Client: The target is a DUF600 family protein, with this sequence: MPDQAPYIEEAVRGLVRVAPEHWSQLTFTVSSTVDYSSQFLEVLLSDGSTTAAFAPITVTDAMDDLRHAMHVPGRGTWFTATLTVDRSSSHSIEFDYDSEPEFVPPPSPASFALDQEHFPRDDDHLPEWLRAKLAEAGDQAEPE

The starting minibinder is: SFVDPDLGITIIVREEDKALYGSVDVLGFKFFFRYKGPTDEKARKEFLQPQIDWAKDFARKNQ

Folding the sequences together gives this model.
Amino acid sequence: MPDQAPYIEEAVRGLVRVAPEHWSQLTFTVSSTVDYSSQFLEVLLSDGSTTAAFAPITVTDAMDDLRHAMHVPGRGTWFTATLTVDRSSSHSIEFDYDSEPEFVPPPSPASFALDQEHFPRDDDHLPEWLRAKLAEAGDQAEPE
Amino acid sequence: SFVDPDLGITIIVREEDKALYGSVDVLGFKFFFRYKGPTDEKARKEFLQPQIDWAKDFARKNQ
């Protein structure tokens, strides 16, 4: 596995740069295919309230690069990453390869077919939801 | 672009470097997307309609 740290550190720097003054924790969630991504940034403030913020494009670009770097032949790459940044400590990141991503807003099924072309999964590693998306994409393209 | 002021929805889409970038603002919550697929008029319509449908559903669930 290529070194993930440079990409993650670039994403962390981008998130911290846009964080409001009294932030205590940032939770950044991105879901991606090769041609589509959606994101959500939640900010926990020191008073315990939460708000949303804008993650700059440089964060999304770093995560796209990380997604490419984390491709595992025959097993694809992750669909969803959750990056948590604490003001008083370090950060953590979780990757989800197989759960159906909650794209907000959603892509078309064609995006999943394209993703399978770029990051193929062997049949043993196709979750049922992904198999369904690929079948739907084939049906929409099939009438010649 | 799409606006529904009764549901508090604004969707802005712009094209830059052969990609569509956009935001969906629903009830003050902002969501951002990037789409690197075809950008012709038919593709934009097919891409945008699911964003509109999702935004309406989100607004109704979070009021």

Consultant: The structures and changes in binding described here are predicted, not measured.

Client: What comes of changing binder serine 23 to methionine and tyrosine 35 to glutamine?

Consultant: The start has no reliable pose, so its contacts are unknown. Predicted affinity increases greatly, and this variant becomes the running best. Met23 rests on target Phe54, and Gln35 on target Tyr36. Covering these rings may anchor the binder, though neither substitution can be credited alone.

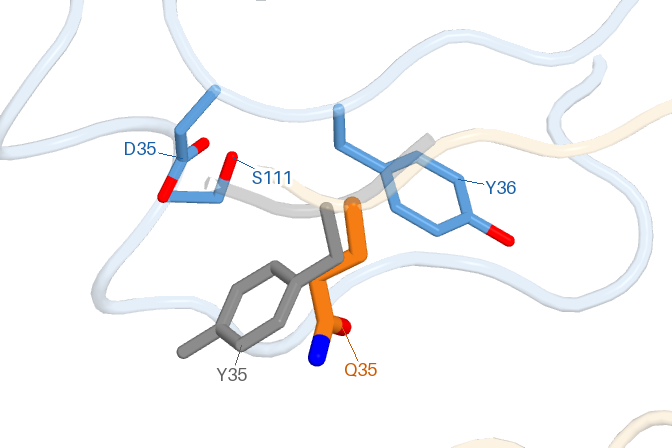
Tyrosine 35 to glutamine, with the old side chain gray, the new one orange, and target Asp35, Tyr36 and Ser111 blue. Dashes in these pictures mark polar contacts in a single prediction; a bond that most other predictions lack is treated as absent in the text.

Client: Binder Lys30 lies against target Ala52, Ala53 and Phe54. What about lysine 30 to tyrosine?

Consultant: Predicted affinity decreases. Tyrosine touches the same loop residues, so the contacts don't explain it. Lysine's charge or flexibility may matter.

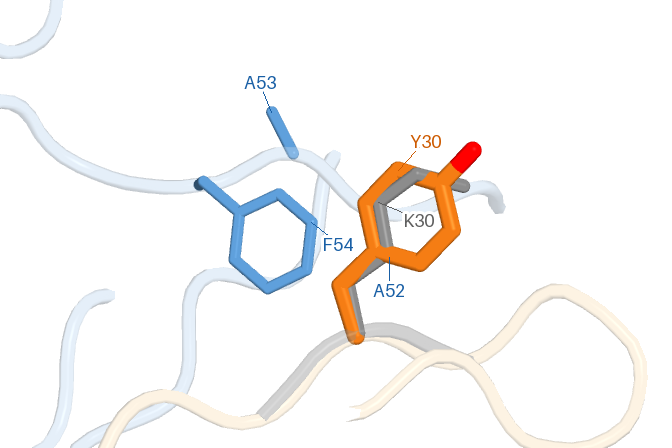
Lysine 30 to tyrosine, beside target Ala52, Ala53 and Phe54.

Client: And lysine 30 to isoleucine, against that same loop?

Consultant: Predicted affinity decreases sharply, so lysine stays. The binder can no longer be placed reliably. A short, branched side chain may be a poor replacement for a long, charged one.

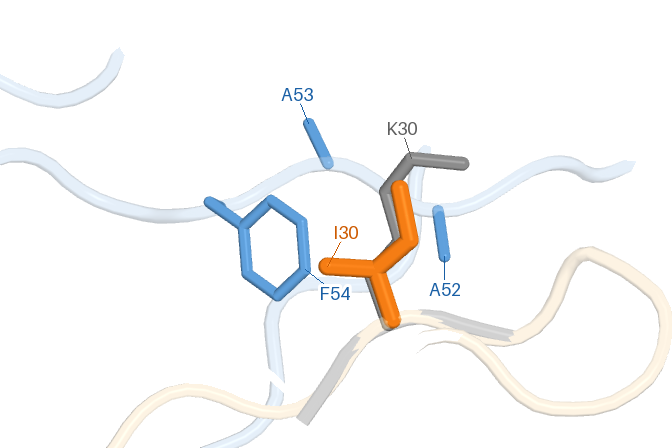
Lysine 30 to isoleucine, overlaid on the earlier pose, near target Ala52, Ala53 and Phe54.

Client: Binder Phe32 touches target Gln39 and Ile57, with a backbone hydrogen bond to Gln39. How does phenylalanine 32 to leucine fare?

Consultant: It increases predicted affinity and is carried forward. Leucine keeps the bond and packing with Gln39 but leaves Ile57. A smaller aliphatic group probably fits more easily beside the paired strands.

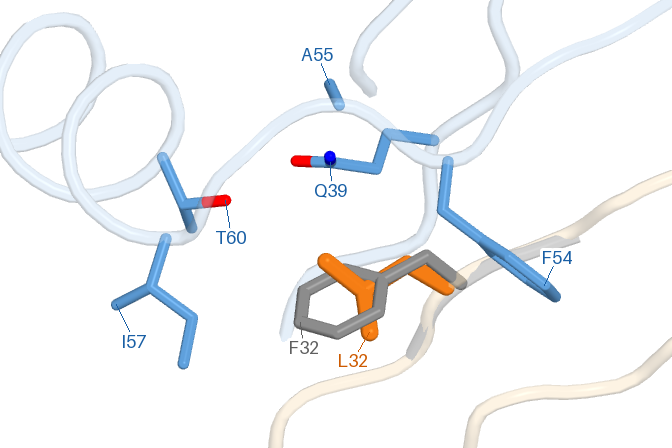
Phenylalanine 32 to leucine, with target Gln39, Phe54 and Ile57.

Client: What about phenylalanine 33 to serine? That ring contacts target Ser38, Val104 and Pro105.

Consultant: A large increase in predicted affinity makes this the running best. Ser33 sits against target Tyr36 and Ser38, while binder Phe31 now reaches target Val104 and binder Trp54 reaches target Pro105. Removing the ring seems to let those neighbours settle onto the loop.

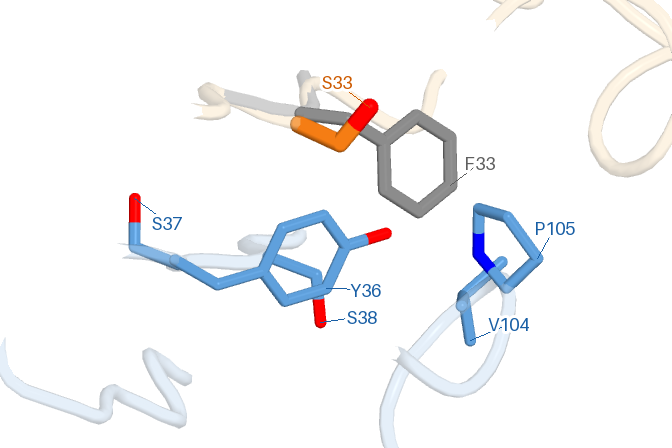
Phenylalanine 33 to serine, among target Tyr36, Ser38, Val104 and Pro105.

Client: Back at target Ala52, Ala53 and Phe54, what does lysine 30 to glutamate do?

Consultant: Predicted affinity decreases. Glu30 keeps only Phe54. Contacts appear further along the strand, but binder Met23 loses target Phe54, and binder Phe29 and Phe31 lose target Phe40. Reversing the charge may shift the binder's seating.

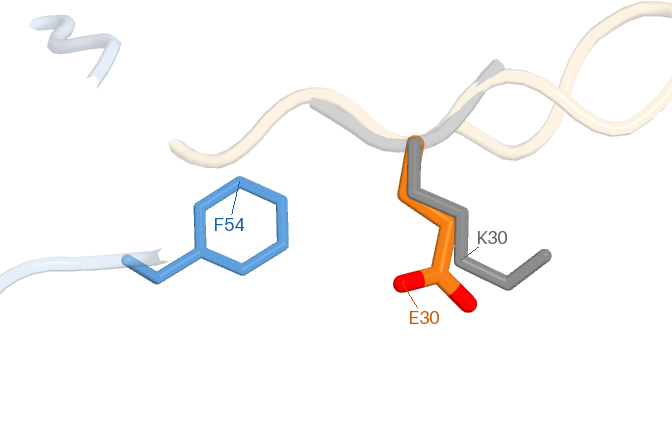
Lysine 30 to glutamate near target Phe54, with the old binder overlaid on the new pose.

Client: And lysine 30 to phenylalanine, at the same site?

Consultant: That decreases predicted affinity too. The ring keeps lysine's contacts, but binder Phe29 comes off target Phe40. Hydrophobic contact with this loop apparently isn't enough.

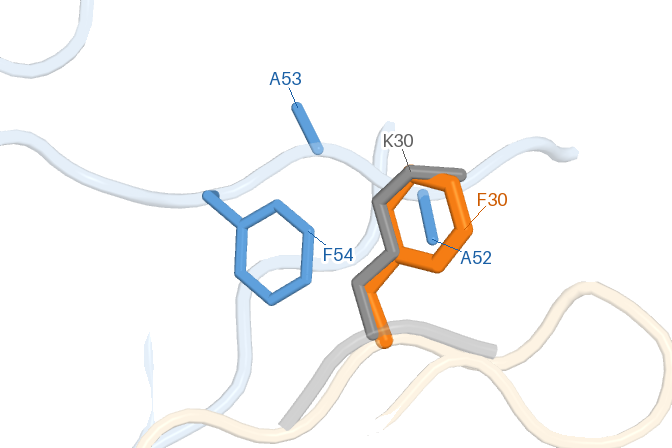
Lysine 30 to phenylalanine, against target Ala52, Ala53 and Phe54.

Client: Suppose a variant combines lysine 30 to asparagine, phenylalanine 31 to leucine and lysine 36 to tyrosine.

Consultant: Beforehand, Lys30 meets that loop and Phe31 touches target Phe40 and Val104. Lys36 has packing and a backbone hydrogen bond with target Asp35, plus a salt bridge to target Asp64. Predicted affinity decreases steeply. The salt bridge disappears, Leu31 misses Phe40, and binder Trp54 leaves target Pro105. Binder Ser33 trades target Tyr36 for a hydrogen bond to Val104's backbone. Any of these losses could contribute.

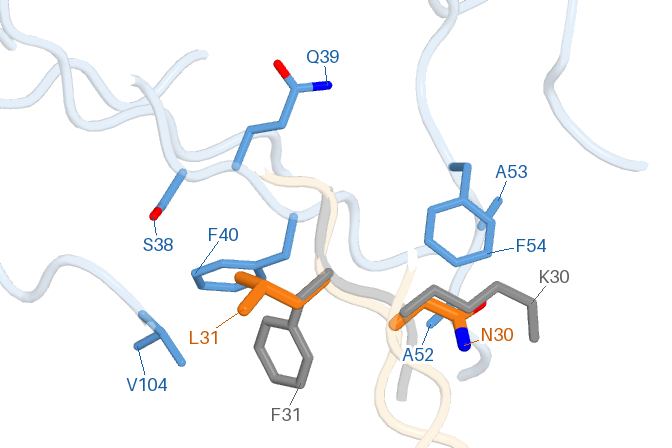
Lysine 30 to asparagine and phenylalanine 31 to leucine, with target Phe40, Phe54 and Val104.

Client: What about aspartate 25 to tyrosine, leucine 32 to glutamine and lysine 36 to tyrosine? Asp25 only grazes target Phe54, Leu32 pairs with target Gln39, and Lys36 holds target Asp35 and Asp64.

Consultant: Together they decrease predicted affinity. Tyr25 and Gln32 both lie against Phe54, and Gln32 adds a hydrogen bond to target Ala55's backbone. Losing the Asp64 salt bridge may outweigh these additions.

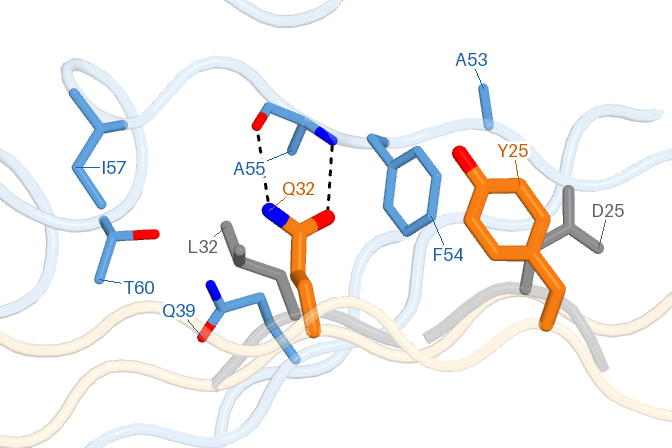
Leucine 32 to glutamine and aspartate 25 to tyrosine, near target Gln39, Phe54 and Ala55.

Client: And leucine 32 to methionine alone, opposite target Gln39?

Consultant: Predicted affinity is essentially unchanged, so leucine stays. Methionine makes the same backbone bond and packing, suggesting either aliphatic side chain serves.

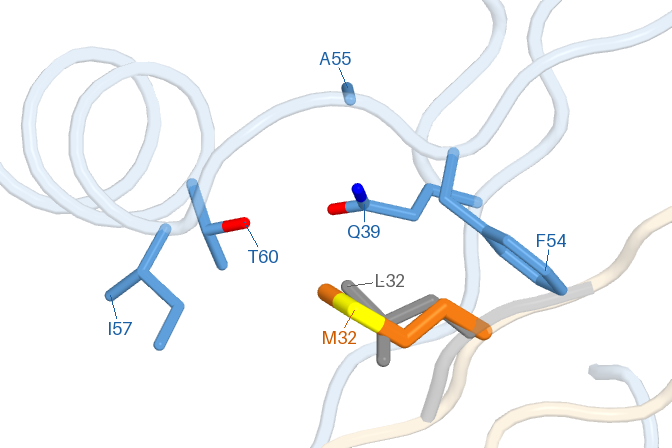
Leucine 32 to methionine, beside target Gln39, Phe54 and Ile57.

Client: How about glutamate 16 to lysine, serine 33 to isoleucine and arginine 34 to threonine?

Consultant: Glu16 has no lasting target contact, and Ser33 touches target Tyr36 and Ser38. Arg34 bonds to target Ser37 through the backbone, lies on target Ile57 and Thr60, and forms salt bridges with target Asp61 and Asp64. Predicted affinity increases, and all three substitutions join the running best. Lys16 still has no stable contact, Ile33 touches only Tyr36, and Thr34 keeps only the backbone bond. These thinner contacts don't explain the gain or single out a substitution.

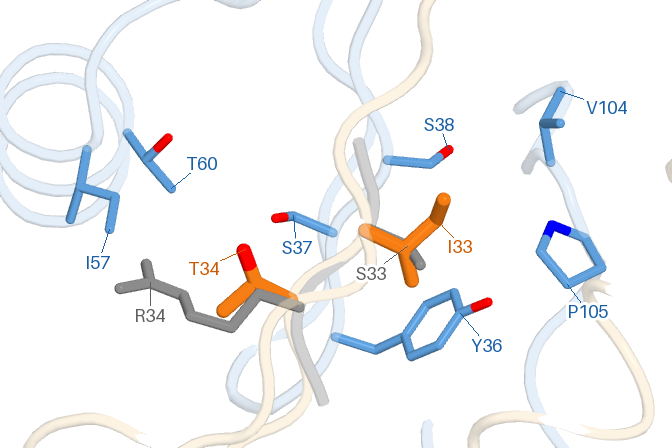
Arginine 34 to threonine and serine 33 to isoleucine, with target Tyr36, Ser37, Ile57 and Thr60.

Client: What follows from methionine 23 to phenylalanine, isoleucine 33 to tryptophan and lysine 36 to histidine? On the target, the first touches Phe54, the second Tyr36, and the third Asp35 and Asp64.

Consultant: There is a large decrease in predicted affinity. Phe23 adds target Ile57, while Trp33 spreads onto target Ser38, Val104 and Pro105 and gains hydrogen bonds. But binder Phe29, Phe31 and Trp54 lose target Phe40, Val104 and Pro105 respectively, and the salt bridge goes. Tryptophan may crowd out its neighbours, as Phe33 seemed to, though its effect isn't isolated.

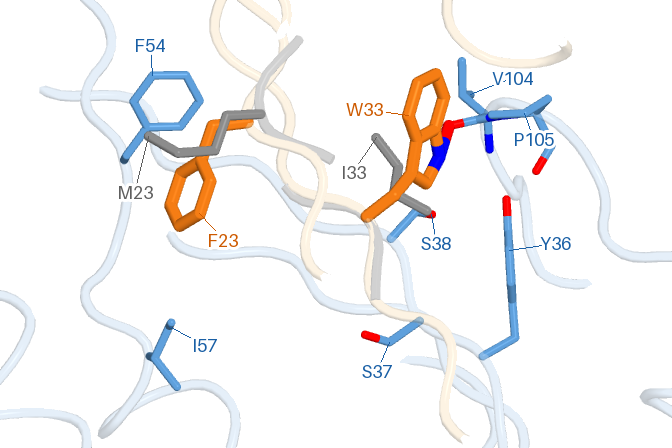
Isoleucine 33 to tryptophan and methionine 23 to phenylalanine, among target Tyr36, Phe54, Val104 and Pro105.

Client: Consider leucine 32 to tyrosine, threonine 34 to isoleucine and lysine 36 to histidine. These positions pair with target Gln39, Ser37 and Asp35, and Lys36 also reaches target Asp64.

Consultant: Predicted affinity decreases. The backbone bonds persist, Tyr32 gains target Phe54 and Ile34 gains target Thr60, but the salt bridge is lost and binder Phe29 leaves target Phe40. The missing charge or the return of a ring at position 32 could be responsible.

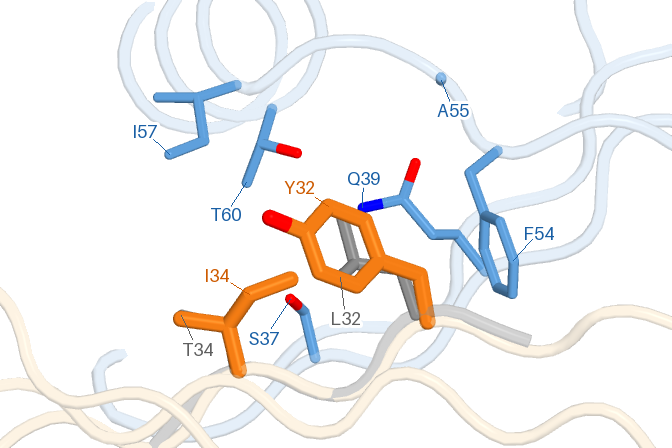
Leucine 32 to tyrosine and threonine 34 to isoleucine, near target Ser37, Gln39, Phe54 and Thr60.

Client: Binder Phe29 leans on target Phe40. What about phenylalanine 29 to tryptophan?

Consultant: Predicted affinity holds about level, so phenylalanine remains. The larger ring meets the same partner and seems to add nothing.

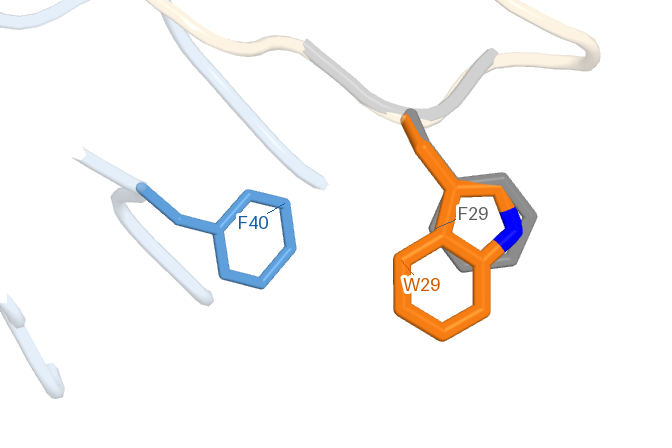
Phenylalanine 29 to tryptophan, against target Phe40.

Client: And tryptophan 54 to phenylalanine, where the binder's helix covers target Val104 and Pro105?

Consultant: There is little change in predicted affinity, and tryptophan is kept. The smaller ring touches only Val104, while binder Ile33 picks up Pro105, perhaps compensating.

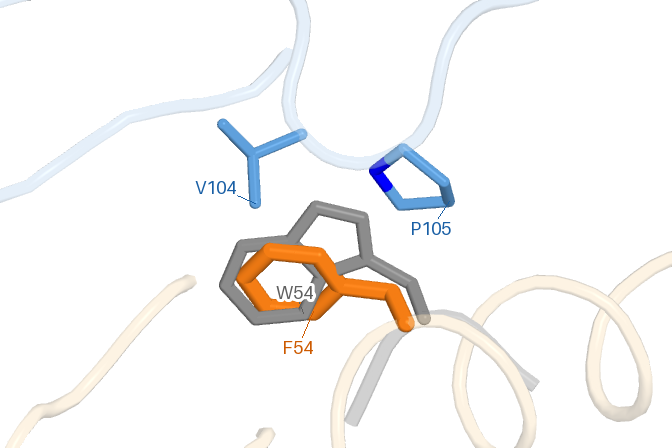
Tryptophan 54 to phenylalanine, beside target Val104 and Pro105.

Client: Binder Phe31 spans target Phe40 and Val104. How does phenylalanine 31 to valine fare?

Consultant: Predicted affinity stays about the same, and the running best stands. Valine keeps Val104 but loses Phe40, and target Pro105 passes from binder Trp54 to Ile33. This patch appears to tolerate some repacking.

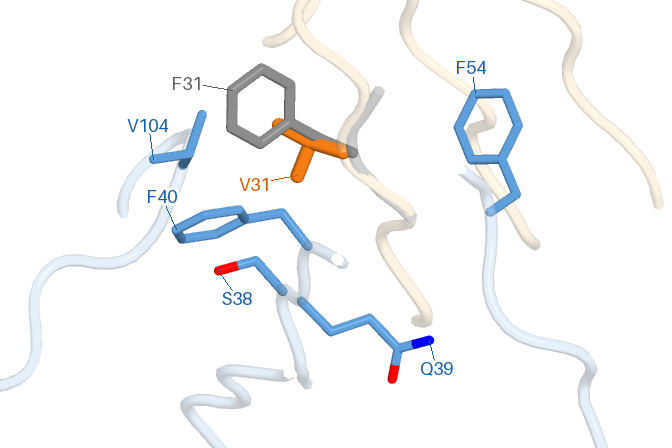
Phenylalanine 31 to valine, with target Ser38, Phe40 and Val104.

Client: Which design ranks highest overall?

Consultant: The one carrying Lys16, Met23, Leu32, Ile33, Thr34 and Gln35, whose predicted affinity is far above the start's: SFVDPDLGITIIVREKDKALYGMVDVLGFKFLITQKGPTDEKARKEFLQPQIDWAKDFARKNQ

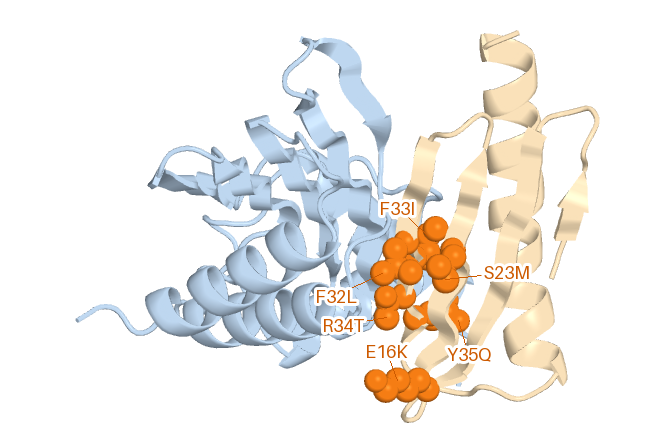
The final complex, with the target pale blue, the binder pale orange, and side chains that differ from the start as orange spheres.

Client: So what does this target want from a binder?

Consultant: The predictions favor a strand whose positions 32, 34 and 36 pair through the backbone with target Gln39, Ser37 and Asp35. Around it, binder Tyr21 and Met23 cover target Ile57 and Phe54, while binder Ile33 and Gln35 meet target Tyr36. Hydrophobic side chains at binder positions 29, 31 and 54 cover target Phe40, Val104 and Pro105, with some freedom in size.

They also favor lysine at binder position 30, leucine or methionine at 32, and a modest side chain such as serine or isoleucine at 33. Binder Lys36 looks worth keeping for its salt bridge to target Asp64, although it is only ever replaced alongside other substitutions. Avoid aromatic rings at 30, 32 and 33, and isoleucine or glutamate at 30. Extra contacts at one position need not increase predicted affinity, especially when others are lost nearby.